Antibody side chains against the ATP synthase epsilon chain

The target was the ATP synthase epsilon chain from Rhodobacterales.

Target sequence: MADTMQFDLVSPERSLHSAQVTRVQLHGEEGEMTVMPNHVPTLTLLRPGFMTVHEGGEVHDYVVTGGFAEIGPDGLTVLAEQASLRADVTTDWIERVIDAAEKAALDAPADIHITMNQRVNHARFLAQQLGITPNI

Starting antibody Fv, numbered sequentially along each chain: VH: EVQLVQSGAEVKKPGESLKISCKGSGYGFIFLLIGWVRQMPGKGLEWMGIIFPVLNIIRYSPSFQGQVTISADKSISTAYLQWSSLKASDTAMYYCARGGLLRPFRIFWGQGTLVTVSS VL: DIVMTQSPDSLAVSLGERATINCKSSQSLYNSLYNKNFLAWYQQKPGQPPKLLIYWASTRKSGVPDRFSGSGSGTDFTLTISSLQAEDVAVYYCQQRDFIYLTFGQGTKVEIK

The two are predicted to dock like this:
């Protein structure tokens, strides 16, 4: 039997997923990473992108727009600004994601402006991967 | 070890503005949930609102929406509570506290900032 | 809007005796996804910030003496101090948590009789 860890995907107001999982693939600040049981403690920002959750032989594909991941002895917690199952993503949803990223980049302090523009590019690339042409 | 150090006591007059601070130490401050709690003299604890500094996500208790401004400066690990125009009824002790949504045992409280508003 | 009501408002208890504080919420605090009641108990001594004693209704925070215990579920919760000590003189608050939204009870003052 494979080892499991607690996984929680939350927004500030509600939980979207809570389960024992075998691994989670996500896009951290420095690139794609895989979180498994007994991963070293880590705090990382998340890029807009896919998150793949492996739960008892099932695979759940999420789209996560931004947030952070906390990895610790209690498991993995992902706090997302917005998240959706990949299959449920609509054009309207991705347009809101792109709009939010662009507004954040325009409002960003100079010392993080390059990072915030990269998040806009990642959000637009996400739309392309989803086969969605945003009306902007 | 995480510590939260709040700015010193304030004596103000009605109508004046005020911004009090809550400075964190240690790695990972920007990933913390920082909440503000009011305690009026002789009264109980009242949750005012929170901020997630890393995401700049801010939420207010309905009783405090529009009454105060919560903000943060990530570069100096500091959260703020701000009034544009103080009232005598704002006289209270103000606490900041840090914690996470799912891990209540990681709560830490600042020492408090006493704000006195009198004519 | 969740209302937290404590009883009694004040309580005088002889040293070494049991102190019991009740907390009732206007809505159930049980979260089935986590199988937990999101209810906490805090202690606040004069001139000090609040100190967490109990979380998830019945889980004692590390370092809190065994004489403190929490019980209950749903809407009805109890904090018990099995043998009151002099240092336990304080105001006690229950607190519910709906993710980022919190509500405290009005507080219960515990004194030595």
């Amino acid at each position: 039997m494979a080892d499991t860890m607690q996984f929680d995907l939350v927004s500030p107001e509600r939980s979207l997923h809570s389960a024992q999982v075998t691994r989670v693939q996500l896009h951290g600040e420095e690139g794609e990473m895989t979180v498994m049981p007994n991963h070293v403690p880590t705090l990382t920002l998340l890029r807009p992108g896919f998150m793949t959750v492996h739960e008892g032989g099932e695979v759940h594909d999420y789209v996560v727009t931004g947030g952070f991941a906390e990895i610790g002895p209690d498991g993995l917690t992902v706090l997302a600004e917005q998240a959706s199952l990949r299959a449920d993503v609509t054009t309207d949803w991705i347009e809101r994601v792109i709009d939010a990223a662009e507004k954040a980049a325009l409002d960003a302090p100079a010392d993080i402006h390059i990072t915030m523009n990269q998040r806009v590019n990642h959000a637009r690339f996400l739309a392309q991967q989803l086969g969605i042409t945003p009306n902007i | 070890e995480v510590q939260l150090v709040q700015s010193g006591a304030e004596v103000k007059k009605p109508g004046e503005s005020l911004k009090i601070s809550c400075k964190g130490s240690g790695y990972g401050f920007i990933f913390l949930l920082i909440g503000w709690v009011r305690q009026m003299p002789g009264k109980g604890l009242e949750w005012m609102g929170i901020i997630f500094p890393v995401l700049n996500i801010i939420r207010y208790s309905p009783s405090f929406q529009g009454q105060v401004t919560i903000s943060a400066d990530k570069s100096i690990s500091t959260a703020y509570l701000q009034w544009s125009s103080l009232k005598a009824s704002d006289t209270a002790m103000y606490y900041c506290a840090r914690g996470g949504l799912l891990r209540p045992f990681r709560i830490f409280w600042g020492q408090g900032t006493l704000v006195t508003v009198s004519s | 809007d969740i209302v937290m009501t404590q009883s009694p408002d004040s309580l005088a208890v002889s040293l070494g005796e049991r102190a019991t504080i009740n907390c009732k919420s206007s809505q159930s605090l049980y979260n089935s996804l986590y199988n937990k009641n999101f209810l906490a108990w805090y202690q606040q001594k004069p001139g000090q910030p609040p100190k967490l004693l109990i979380y998830w209704a019945s889980t004692r925070k590390s370092g809190v003496p065994d004489r403190f215990s929490g019980s209950g579920s749903g809407t009805d919760f109890t904090l018990t101090i099995s043998s009151l000590q002099a240092e336990d003189v304080a105001v006690y608050y229950c607190q519910q948590r709906d993710f980022i939204y919190l509500t405290f009870g009005q507080g219960t003052k515990v004194e030595i009789k």

All structures and binding changes described here were predicted by computation, not observed in an experiment.

Trial 1 combined heavy L55T and light F99N. Heavy Leu55 had rested against target Gly67, Leu79 and Glu81, and light Phe99 against target Glu13, Arg14 and Ser15. The calculation strongly disfavored the pair and could not place the variant reliably. Smaller polar side chains probably gave up too much packing.

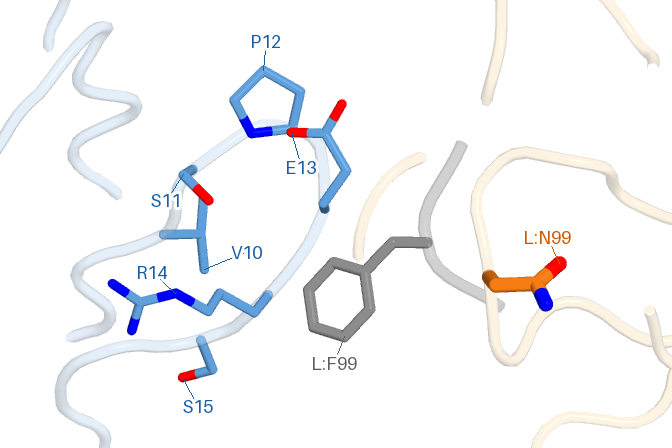
Light F99N, overlaid on the earlier pose near target Glu13, Arg14 and Ser15, with the old side chain gray, the new one orange and target residues blue. Throughout, dashed lines are the polar contacts of just the one model drawn; a bond that most other predictions lack is treated as absent in the text.

Trial 2 paired heavy L32R, at a position with no consistent target contact, with heavy L55F, where leucine touched target Gly67, Leu79 and Glu81. This was favored and became the baseline. Heavy Arg32 formed a salt bridge with target Glu70, while heavy Phe55 kept leucine's contacts and added target Pro12 and Ala80. Charge pairing and the broader ring may both have helped.

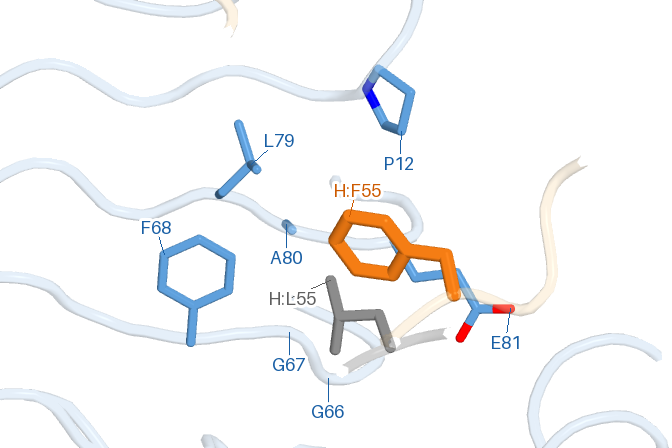
Heavy L55F among target Pro12, Gly67, Leu79, Ala80 and Glu81.

Trial 3 tried heavy I57V and L102F. The isoleucine had touched target Pro12, and the leucine target Asp8 and Val10. The variant was strongly disfavored and had no dependable pose. Valine may have fallen short, or the ring may have crowded the target strand.

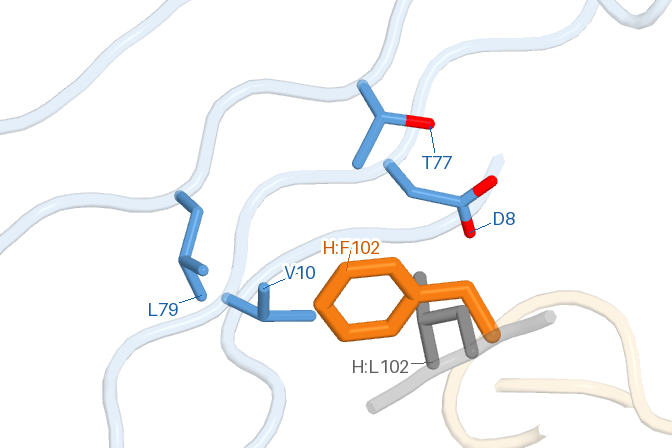
Heavy L102F near target Asp8 and Val10.

In trial 4, heavy R32N and F55Y altered the bridge to target Glu70 and the ring beside target Gly67 and Leu79. The calculation came down heavily against them, leaving the pose uncertain. Asparagine cannot form a salt bridge, and tyrosine's hydroxyl may have fitted poorly.

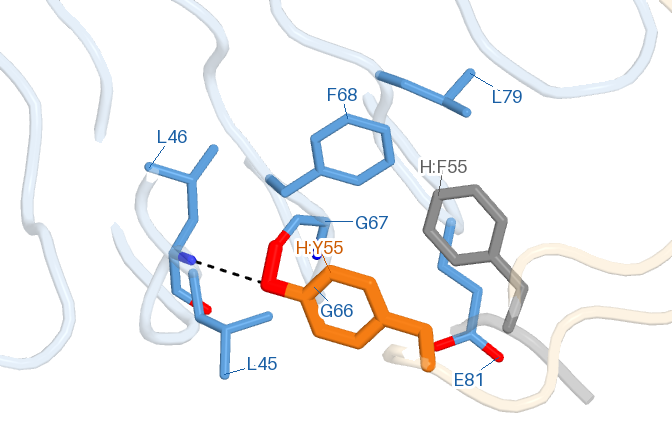
Heavy F55Y near target Gly67, Leu79 and Glu81.

Trial 5 introduced heavy L102K with light L33N and I100K. The old side chains had met target Asp8 and Val10, Ser15, His17 and Ser18, and Pro12 and Glu13, respectively. The set was strongly disfavored, with no trustworthy placement. Despite nearby acids, the lysines may have been poor substitutes for hydrophobic packing.

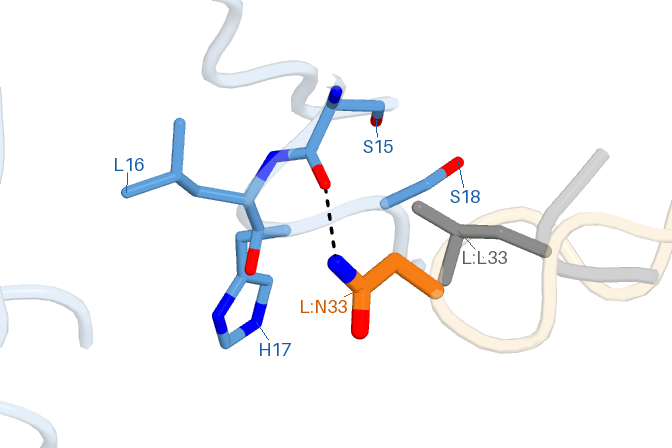
Light L33N beside target Ser15, His17 and Ser18.

Trial 6 made heavy R59Y and light F99E. The arginine had bridged to target Glu13, and the phenylalanine lay along target Glu13, Arg14 and Ser15. The calculation disfavored the pair. Heavy Tyr59 hydrogen-bonded to target Glu13 and light Glu99 to target Ser15, but the salt bridge went, as did hydrogen bonds from light Ile100 and Tyr101. The new bonds apparently did not compensate.

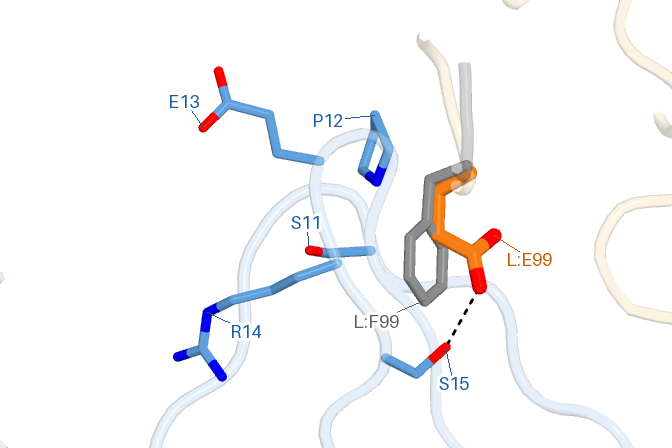
Light F99E beside target Glu13, Arg14 and Ser15.

Trial 7 combined heavy R32I and F105Y with light Y101R. Heavy Arg32 had paired with target Glu70, heavy Phe105 grazed target Asp74, and light Tyr101 hydrogen-bonded to target Glu13. The result was strongly disfavored and its pose unresolved. Removing two polar anchors was a plausible cause.

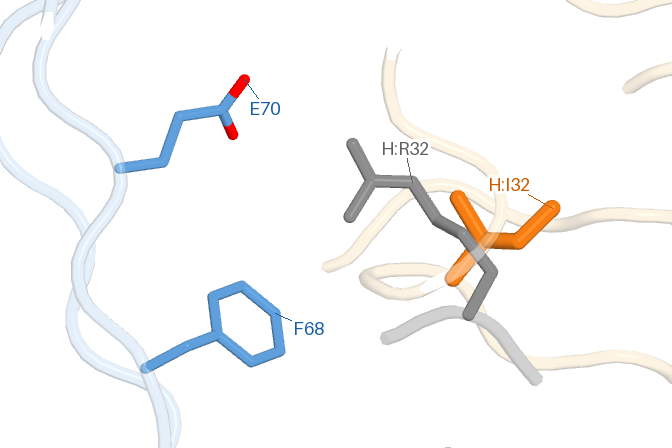
Heavy R32I near target Phe68 and Glu70.

Trial 8 made heavy I30V, where there was no regular contact, and heavy R59M, at the bridge to target Glu13. The calculation strongly disfavored it and settled on no pose. Methionine's lack of charge seemed the likelier culprit.

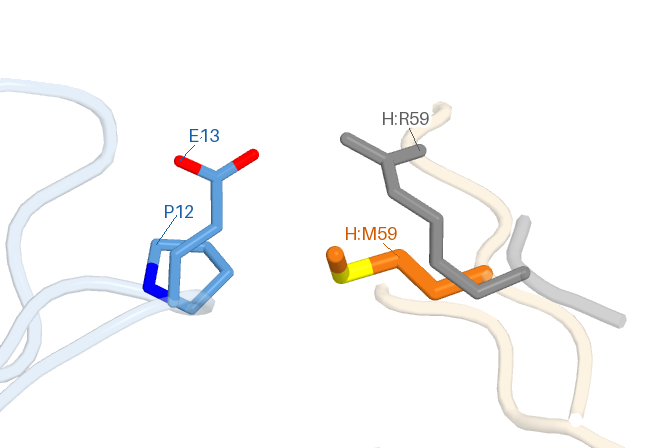
Heavy R59M near target Pro12 and Glu13.

Trial 9 paired heavy V54I with light Y34R. The valine had touched target Phe68, and the tyrosine target Ser15, with a hydrogen bond, and Ser18. The calculation favored this variant, making it the baseline. Heavy Ile54 also reached target Leu45, light Arg34 bridged to target Asp8, and light Phe99 gained target Val10. Fuller hydrophobic packing and another charge pair probably outweighed the lost serine contacts.

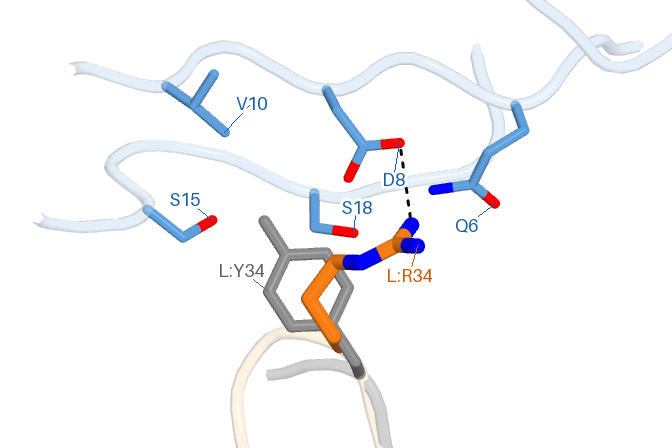
Light Y34R among target Asp8, Ser15 and Ser18.

Trial 10 brought heavy F55V and L102S together with light L33I. The outgoing residues had covered, in order, the target patch around Leu79, target Asp8 and Val10, and target Ser15 and Leu16. This was strongly disfavored. Heavy Val55 only skimmed its patch, and heavy Ser102 hydrogen-bonded to target Thr77 but lost Val10. Light Ile33 kept its contacts, pointing toward the shrunken heavy side chains as the cause.

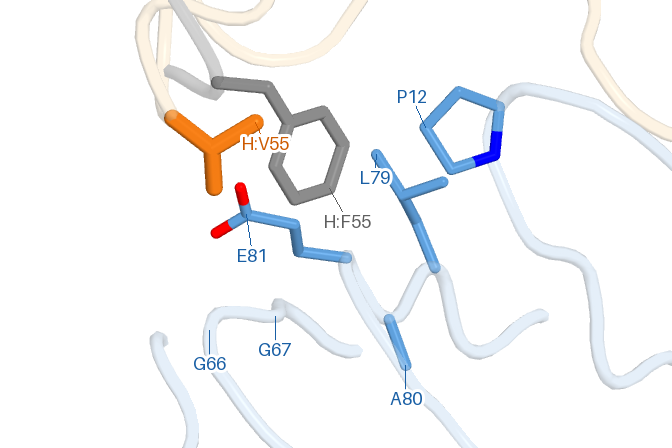
Heavy F55V facing target Pro12, Gly67, Leu79 and Glu81.

Trial 11 tested heavy L102P, against target Asp8 and Val10, and light Y101S, at the hydrogen bond to target Glu13. Together they were disfavored. Proline kept leucine's contacts and added target Thr77, but serine seemed too short to reach the target. Heavy Arg103 also lost its bridge to target Asp74, which may have contributed.

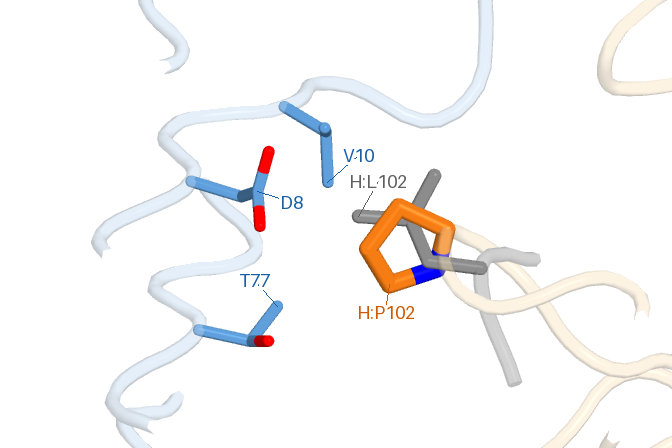
Heavy L102P beside target Asp8, Val10 and Thr77.

Trial 12 made heavy F31V and F105L with light Y101R. Heavy Phe31 had spanned target Leu43, Leu45 and Phe68, heavy Phe105 brushed target Asp74, and light Tyr101 held target Glu13. The calculation strongly disfavored the trio. Valine lost Leu45, and neither other replacement held a contact, even with arginine's charge complementing Glu13. Reduced coverage was the likely cost.

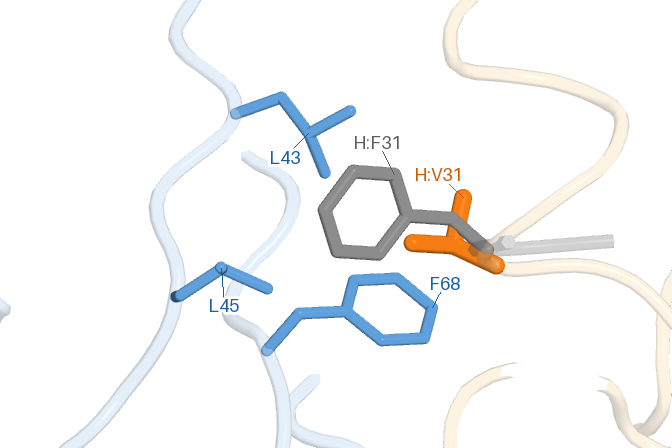
Heavy F31V facing target Leu43, Leu45 and Phe68.

Trial 13 combined heavy F52Y and R59S with light L33M. The old residues had engaged target Phe68 and Leu79, Glu13, and Ser15 and Leu16, respectively. The outcome was disfavored. Heavy Tyr52 hydrogen-bonded to the backbone of target Phe68 and Leu79, and light Met33 moved to target Ser18. However, heavy Ser59 lost the salt bridge and heavy Ile54 left target Leu45 and Phe68, probably outweighing those gains.

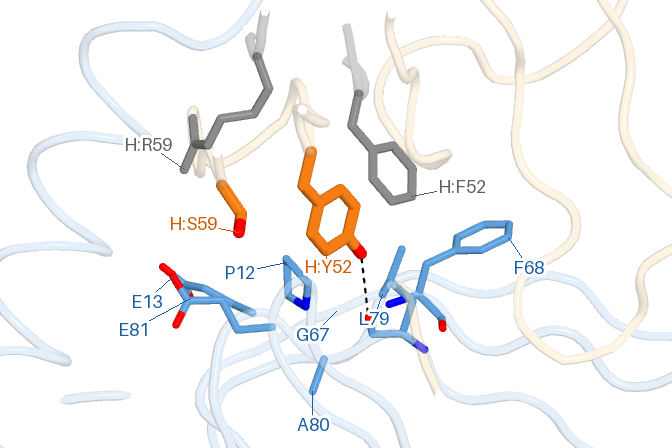
Heavy F52Y and R59S near target Pro12, Glu13, Phe68 and Leu79.

Trial 14 introduced heavy F31D and I54L, both on the target's Leu45 and Phe68 patch, and light Y101N, beside target Glu13. The calculation was strongly against the combination. Heavy Leu54 preserved its contacts, but heavy Asp31 scarcely reached the patch and light Asn101 lost Glu13. A charged group was likely a poor match for that oily surface.

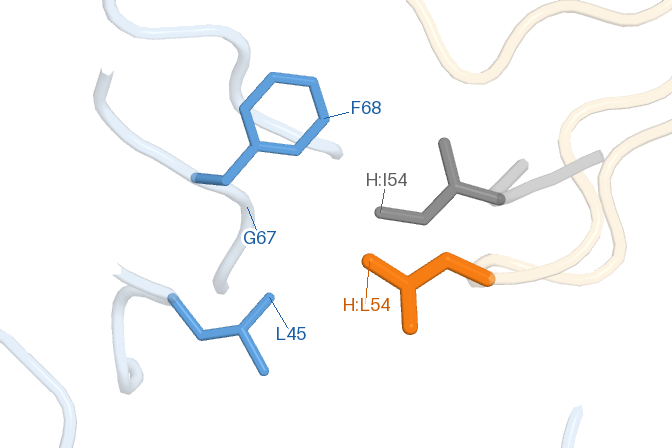
Heavy I54L beside target Leu45, Gly67 and Phe68.

Trial 15 made heavy R103K with light L33G and I100F. The arginine had bridged to target Asp74 and hydrogen-bonded to Thr77, the leucine touched target Ser15 and Leu16, and the isoleucine met target Pro12 and Glu13. The set was favored and became the baseline. Heavy Lys103 kept the hydrogen bond but not the bridge. Light Gly33 hydrogen-bonded through its backbone to target Gln6 and Ser18, and light Phe100 covered target Val10 and Pro12. Glycine may have let its loop approach more closely.

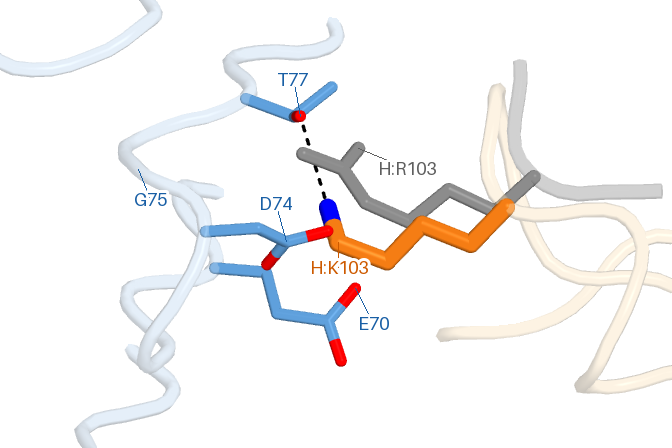
Heavy R103K near target Glu70, Asp74 and Thr77.

Trial 16 paired heavy F31V, facing target Leu43, Leu45 and Phe68, with heavy L101F, where leucine touched target Phe68, Thr77 and Leu79. It was strongly disfavored by the calculation. Valine again lost Leu45, while the new ring merely grazed target Val10, perhaps being too bulky for leucine's site.

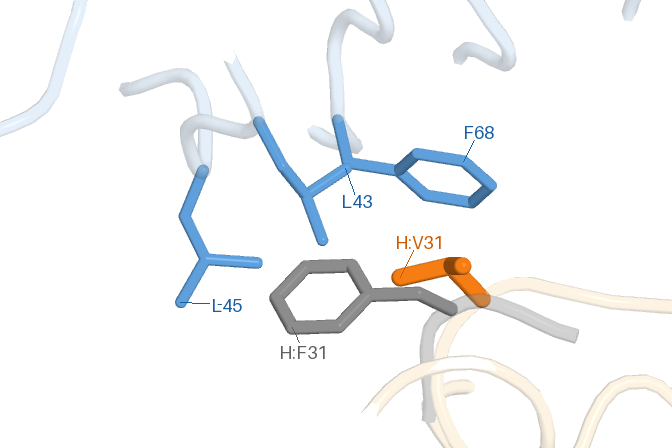
Heavy F31V near target Leu43, Leu45 and Phe68.

Trial 17 combined heavy L101V and K103R with light N31H. The leucine had touched target Phe68, Thr77 and Leu79, the lysine target Asp74 and Thr77, and the asparagine, faintly, target Ser18. The calculation favored the set, which was carried forward. Valine and histidine kept their predecessors' contacts. Heavy Arg103 bridged to target Glu70 and Asp74 and hydrogen-bonded to Thr77 and the backbone of Glu70 and Gly75, while light Arg34 also bridged to target Asp74. This richer network plausibly explained the gain.

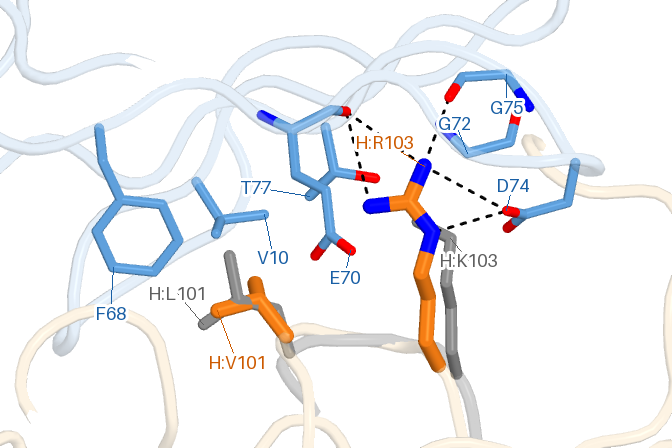
Heavy K103R and L101V among target Phe68, Glu70, Asp74 and Thr77.

That design was the best overall, strongly favored over the start and with a confidently predicted interface. It carried heavy L32R, V54I, L55F and L101V, and light N31H, L33G, Y34R and I100F.

Final sequence: VH: EVQLVQSGAEVKKPGESLKISCKGSGYGFIFRLIGWVRQMPGKGLEWMGIIFPIFNIIRYSPSFQGQVTISADKSISTAYLQWSSLKASDTAMYYCARGGVLRPFRIFWGQGTLVTVSS VL: DIVMTQSPDSLAVSLGERATINCKSSQSLYHSGRNKNFLAWYQQKPGQPPKLLIYWASTRKSGVPDRFSGSGSGTDFTLTISSLQAEDVAVYYCQQRDFFYLTFGQGTKVEIK

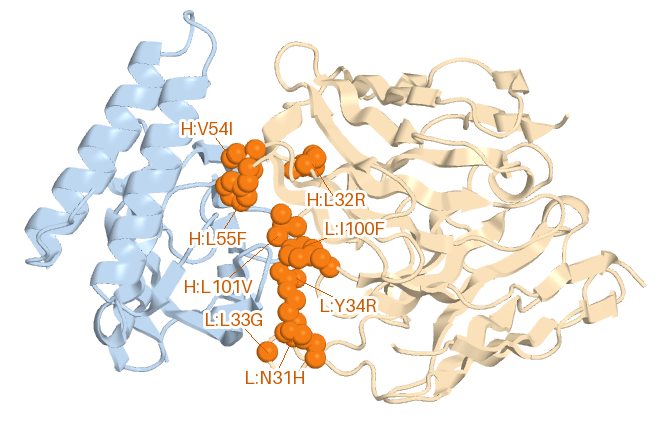
The final complex, with the target pale blue, the binder pale orange and side chains that differ from the start as orange spheres.

Because replacements always came in groups, individual credit remained an inference. Overall, the predictions favored hydrophobic coverage of target Val10, Pro12, Leu43, Leu45, Phe68 and Leu79. That meant phenylalanines at heavy 31, 52 and 55 and light 99 and 100, with aliphatic side chains at heavy 54, 57, 101 and 102. They also favored arginines facing the target's acids: heavy 32, 103 and 106 at Glu70, heavy 59 at Glu13, and light 34 at Asp8, with heavy 103 and light 34 sharing Asp74. Glycine at light 33 suited a backbone contact with target Gln6.

The predictions argued against shrinking heavy Phe31 or Phe55, putting a ring at heavy 101, or setting polar side chains on the hydrophobic patches. Every variant that replaced heavy Arg32, Arg59 or Leu102, or light Tyr101, was also disfavored.